# Mutating a minibinder against a MarR-type helix-turn-helix protein

The surface this binder covers has two parts: a short helix-and-loop stretch early in the target's chain, and a longer C-terminal region mixing charged side chains with hydrophobic patches. The target is an HTH MarR-type domain-containing protein, and the 72-residue binder meets it mainly through its first and third helices.

Target sequence: MTQRTENLLGVLALLVTDEMNAQPTVAALAGPTARAMLNAIGQYPDSSIEVLREAVDLSHPAAVRAVAGLVDAGLVEKKSGTDKRSVALALTASGKREAKRLQTARDQMLQRIVGQLDEGERAVLESLLIKILWNETRDPAHAMQLCRLCDDGPCLKAGCPVECREQGLPMPARSGT

Starting binder: MSESDEDEEEEREYREIKERARLLLEKNPGLPPEERERLLRLIDNSDPDGLLELLRAMRRYFRAIKIRQSRQ

All structures and effects here come from comparing computer predictions, and none is measured. Each mutant is built on and compared with the template, meaning the best design so far. Mutations always refer to the binder.

## R20I/F62W

Binder R20 hydrogen bonds to the backbone of target L156 and K157 and rests against A158 and G159, while F62 just grazes Q167. As a result of R20I/F62W, predicted affinity falls sharply, and the template stays.

The mutant has no reliable modelled placement. Isoleucine cannot make arginine's side-chain hydrogen bonds, which is a plausible cause, although the bulkier W62 may contribute.

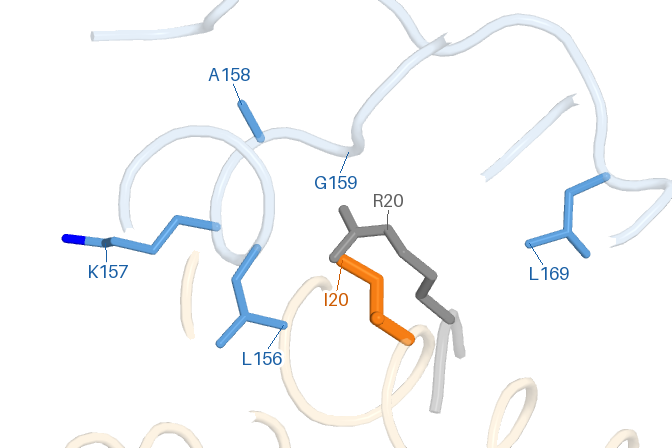
R20I near target L156, K157, A158, G159 and L169, with the old side chain in gray, the new one in orange and target residues in blue. Only one of the repeated predictions is pictured each time, with dashes for its possible hydrogen bonds; a bond that most other predictions lack is treated as absent in the text.

## I17R/R60Q/R71Q

Binder I17 leans on target K157, R60 touches Q43 and pairs with D152, and R71 pairs with E50 but sits near the positive R53. With I17R/R60Q/R71Q in place, the binder is predicted to outbind the template, and it becomes the new one.

R17 adds a hydrogen bond to the target's K157 backbone. Q60 bonds to the Q43 backbone and contacts Y44, and Q71 bonds to the E50 backbone. Backbone bonding and less repulsion from R53 may outweigh the lost salt bridges, but the three effects cannot be separated.

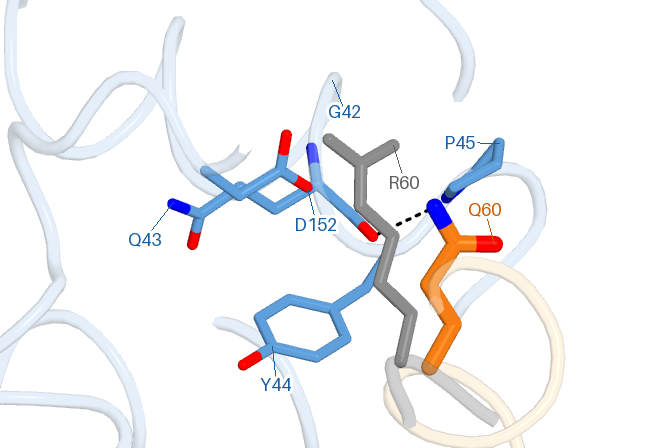
R60Q beside target Q43, Y44, P45 and D152.

## E13L/L52I

In this template, binder E13 only brushes target K157 and A158, and L52 lies against L156 and K157. E13L/L52I is predicted to be favorable for binding, so both mutations are carried forward.

L13 now sits on target A158, while I52 keeps leucine's partners. Replacing an underused charge with a nonpolar contact could explain the gain, though neither mutation is tested alone.

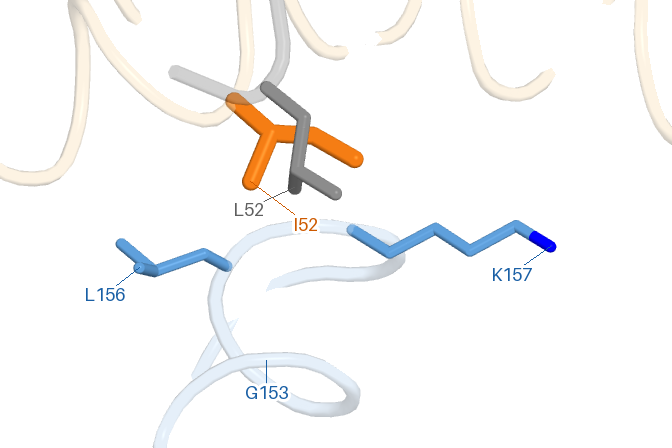
L52I next to target G153, L156 and K157.

## L55V/Q71K

Binder L55 makes marginal contact with target L156, and Q71 hydrogen bonds to E54 and the E50 backbone. Evaluated in the model, L55V/Q71K binds more weakly than the template and is dropped.

V55 stays marginal. K71 forms salt bridges with target E50 and E54 but brings positive charge back beside R53, which may offset them. Binder L23 and L24 also lose their hold on target L169.

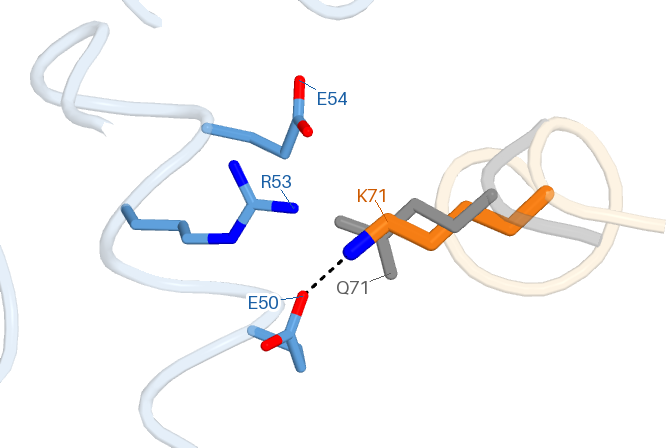
Q71K among target E50, R53 and E54.

## S2I/Q69K

Neither S2 nor Q69 of the binder touches the target consistently. As for S2I/Q69K, the mutant is predicted to bind much like the template, which is kept.

The new side chains find no lasting partners either, which probably explains the tie despite some shifted contacts elsewhere.

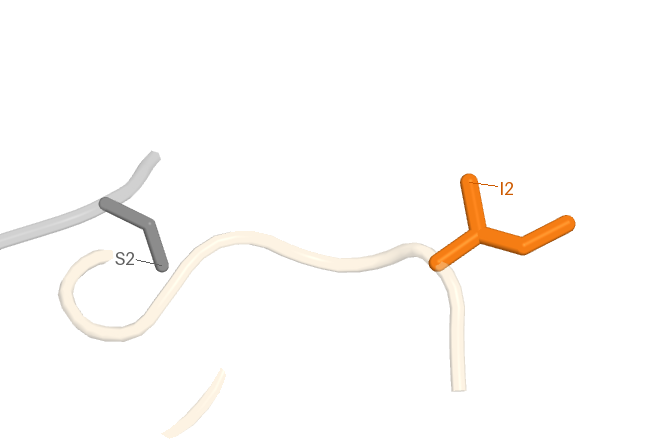
S2I, with the old binder laid onto the new pose and no target residue close enough to draw.

## M1I/I52P/R59S

Binder M1 has no regular partner, I52 rests on target L156 and K157, and R59 lies against E163 and forms a salt bridge with D152. These mutations cause a large drop in predicted affinity, and none is retained.

I1 remains unengaged, P52 hardly reaches target L156, and S59 manages only a hydrogen bond to E163. Proline lacks the backbone NH that a helix uses, so it may distort the third helix, while serine gives up a charge suited to this acidic patch.

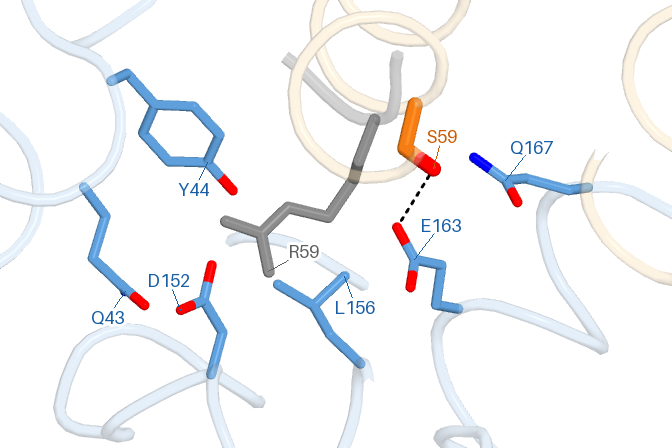
R59S facing target D152, L156, E163 and Q167.

## E10P/R56K

Binder E10 forms a salt bridge with target K157, and R56 forms one with D152 while lying along L156. With E10P/R56K in place, the binder appears in the model to underperform the template, so it is set aside.

K56 keeps both of arginine's interactions and also touches target Q43, whereas P10 loses its partner. That loss, plus a proline in the first helix, seems the likelier cause, but lysine is not cleared.

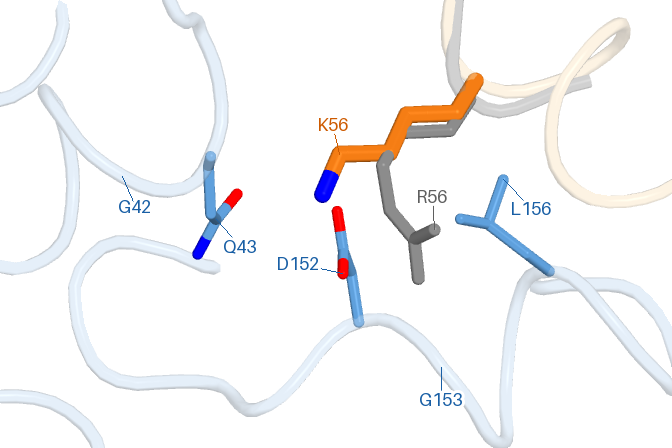
R56K near target Q43, D152 and L156.

## L23W/I67H

Binder L23 contacts target L169, and I67 nestles among E54, P140, A141 and M144. L23W/I67H is predicted to be strongly unfavorable for binding, leaving the template unchanged.

W23 extends its contact to target P170, but H67 leaves isoleucine's partners and touches V51 instead. A flat, polar ring probably suits this largely nonpolar pocket poorly.

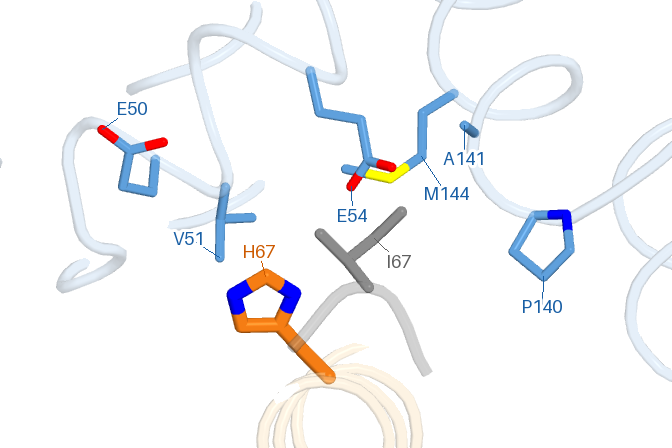
I67H with target V51, E54, P140, A141 and M144.

## L13M/I67H

Here the same pocket mutation is paired with a change at binder L13, which sits on target A158. On evaluation, this mutant is expected to bind more weakly than the template and is not kept.

M13 reaches target K157 as well as A158, and H67 again trades the pocket for V51. The repeat points to histidine as a liability. The milder loss suggests that the accompanying mutation matters too.

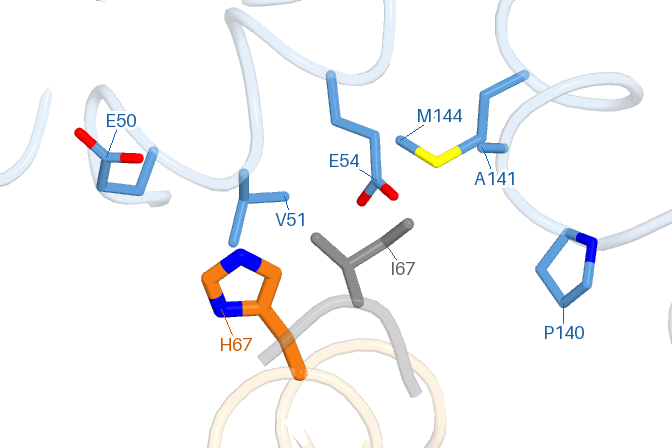
I67H in this mutant, beside target V51, E54, P140, A141 and M144.

## R17W/Q71Y

Binder R17 lies against target K157 and bonds to its backbone, while Q71 bonds to E54 and the E50 backbone. With R17W/Q71Y, the binder holds the target more loosely in the prediction, so the template stands.

W17 preserves the K157 interactions, and Y71 bonds to and leans on E54 but lets go of E50. Binder L13 and R20 lose contact with target A158 and G159, respectively, so the large rings may disturb the surrounding fit.

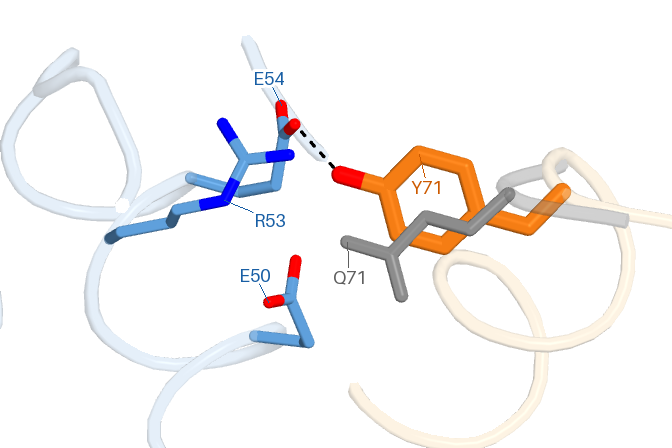
Q71Y beside target E50, R53 and E54.

## L39T/R63W

Binder L39, in the second helix, makes no persistent target contact. R63 lies against target Y44, M144 and E166, with a hydrogen bond to Y44 and a salt bridge to E166. As a result of L39T/R63W, computed affinity increases, and this mutant becomes the template.

W63 spreads across target Y44, A143, M144 and E163 and hydrogen bonds to E166, which also gains a salt bridge from binder K66. Indole offers a broad nonpolar face and an NH donor, apparently a good match here. T39 stays off the interface, making W63 the likelier contributor, though it is not isolated.

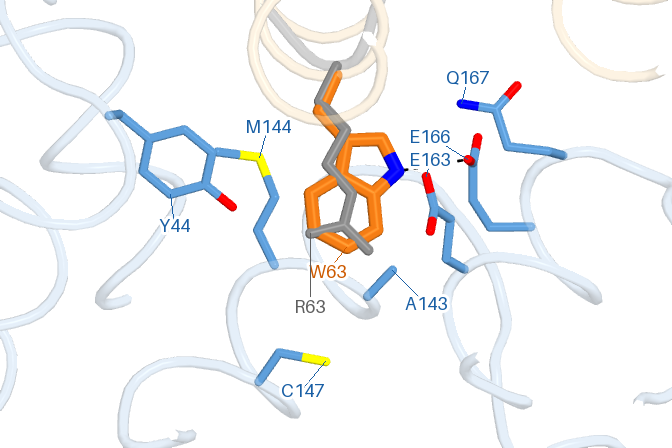
R63W among target Y44, A143, M144, E163 and E166.

## L24Y/K27M

Binder L24 rests on target Q167 and L169, and K27 skims Q167, G168 and L169. With L24Y/K27M in place, the binder is predicted to fall far short of the template and is discarded.

Y24 hydrogen bonds to target E163 and Q167 but leaves L169, as does binder R20, and M27 remains peripheral. Covering L169 may be worth more than the new polar bonds, although the contacts hardly explain so large a loss.

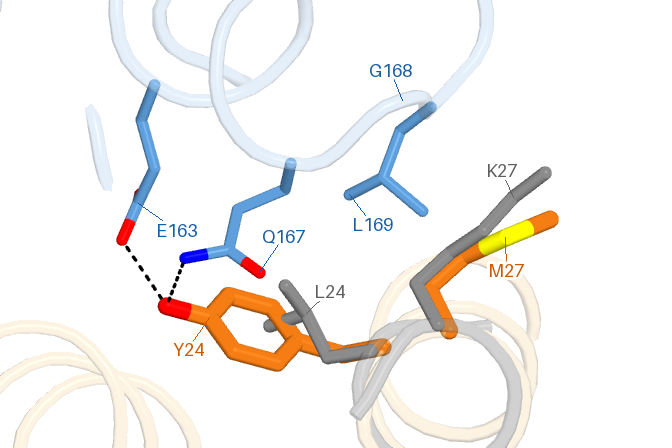
L24Y and K27M near target E163, Q167, G168 and L169.

## E3L/E35M/I67L

Binder E3 and E35 have no stable target partners, while I67 occupies the pocket of target E54, P140, A141 and M144. E3L/E35M/I67L is predicted to be neutral for binding, and the template is retained.

L3 and M35 stay out of contact, and L67 keeps all of isoleucine's partners. The pocket seems to accept either aliphatic shape at this size.

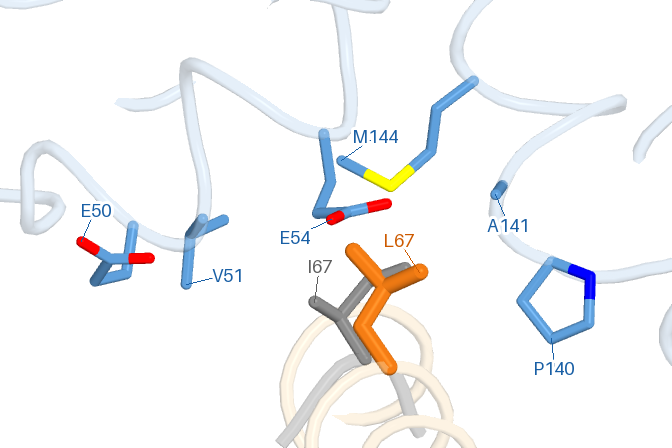
I67L against target E54, P140, A141 and M144.

## R17I/R56E

Binder R17 bonds to the backbone of target K157, and R56 pairs with D152 and touches L156. Evaluated computationally, R17I/R56E binds far more weakly than the template and is rejected.

The model finds no convincing bound arrangement. Because the starting binder docks with I17, suspicion falls mainly on E56, which would put a negative charge opposite target D152.

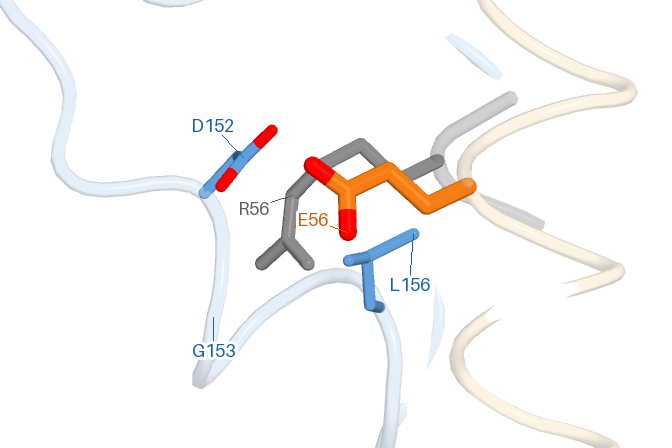
R56E near target D152, G153 and L156.

## L13F/R20Y/Q60R

Binder L13 touches target K157 and A158. R20 bonds to the L156 backbone and contacts G159 and L169, and Q60 bonds to the Q43 backbone and touches Y44. As for L13F/R20Y/Q60R, the predicted grip is looser, so the template stays.

F13 retains only A158. Y20 shifts toward target E163 and C164, keeping L169, while R60 keeps glutamine's contacts and regains the D152 salt bridge. As with R20I, losing arginine's backbone bonding is a plausible cost, though other mutations again accompany it.

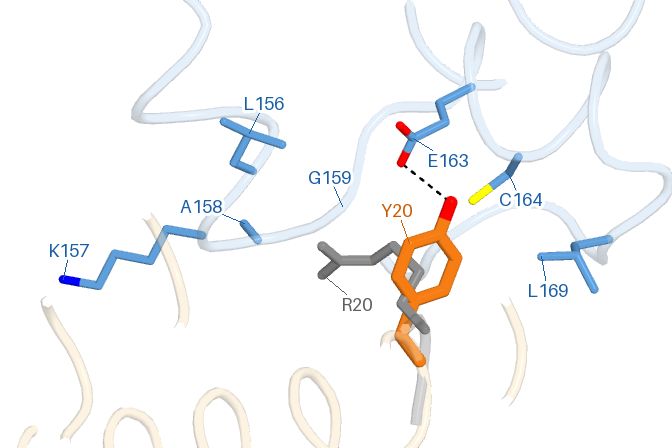
R20Y with target L156, G159, E163, C164 and L169.

## L23E/I67V

Binder L23 covers target L169 and P170, and I67 contacts E54, P140, A141 and M144. Predicted affinity decreases as a result of L23E/I67V, and neither mutation is kept.

E23 loses P170 and places a charge against the nonpolar L169. V67 touches only V51 and E54, suggesting that valine is too short to fill the pocket. Either could account for the decline.

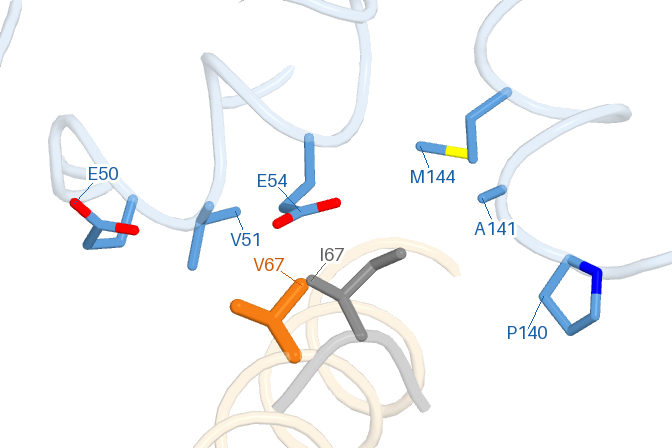
I67V near target V51, E54, P140, A141 and M144.

## F62I/A64V

Binder F62 has only glancing contact with target Q167, and A64 touches V51. With F62I/A64V in place, the binder appears to match the template in the prediction and does not replace it.

I62 is equally marginal, and V64 adds a contact with target Y44 without evident benefit. Both positions seem to tolerate these nonpolar swaps.

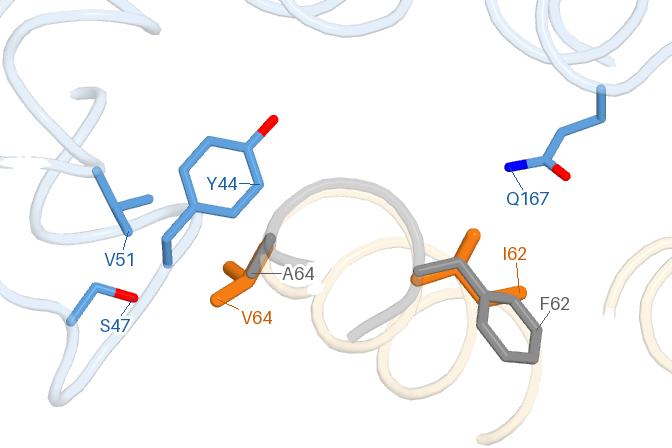
A64V and F62I near target Y44, V51 and Q167.

## What this target wants from a binder

The best design is the L39T/R63W mutant, which carries E13L/I17R/L39T/L52I/R60Q/R63W/R71Q relative to the start. It has a confidently modelled interface and is predicted to bind far better than the starting binder.

Final binder: MSESDEDEEEERLYRERKERARLLLEKNPGLPPEERERTLRLIDNSDPDGLIELLRAMRQYFWAIKIRQSQQ

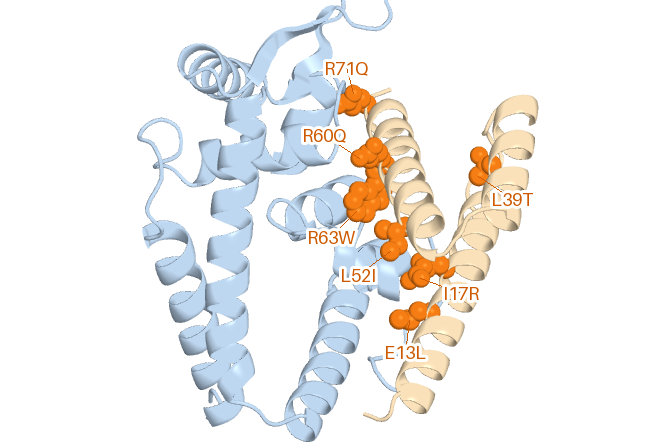
The whole final complex, with the target pale blue, the binder pale orange and side chains that differ from the start as orange spheres.

Since the mutations come in groups, preferences at single positions are inferences. On the binder's first helix, the predictions favor arginines at 17 and 20 to bond with the target's K157 and L156 backbone. They also favor leucines at 13, 23 and 24 to cover target A158, L169 and P170.

On the third helix, they favor an aliphatic residue at 52, arginines at 56 and 59 facing target D152 and E163, and glutamine at 60 by Q43. Tryptophan suits 63, against target Y44 and M144, and isoleucine or leucine suits 67, in the pocket by P140 and A141. Neutral glutamine is preferred at 71, near target R53, although it makes no firm contact in the final model.

The predictions disfavor prolines in either binding helix, an acid at 56, histidine or valine at 67, and replacing R20 or the leucines that cover target L169. Extra salt bridges and larger rings bring no automatic gain. They seem useful only when the existing backbone bonds and nonpolar fit survive.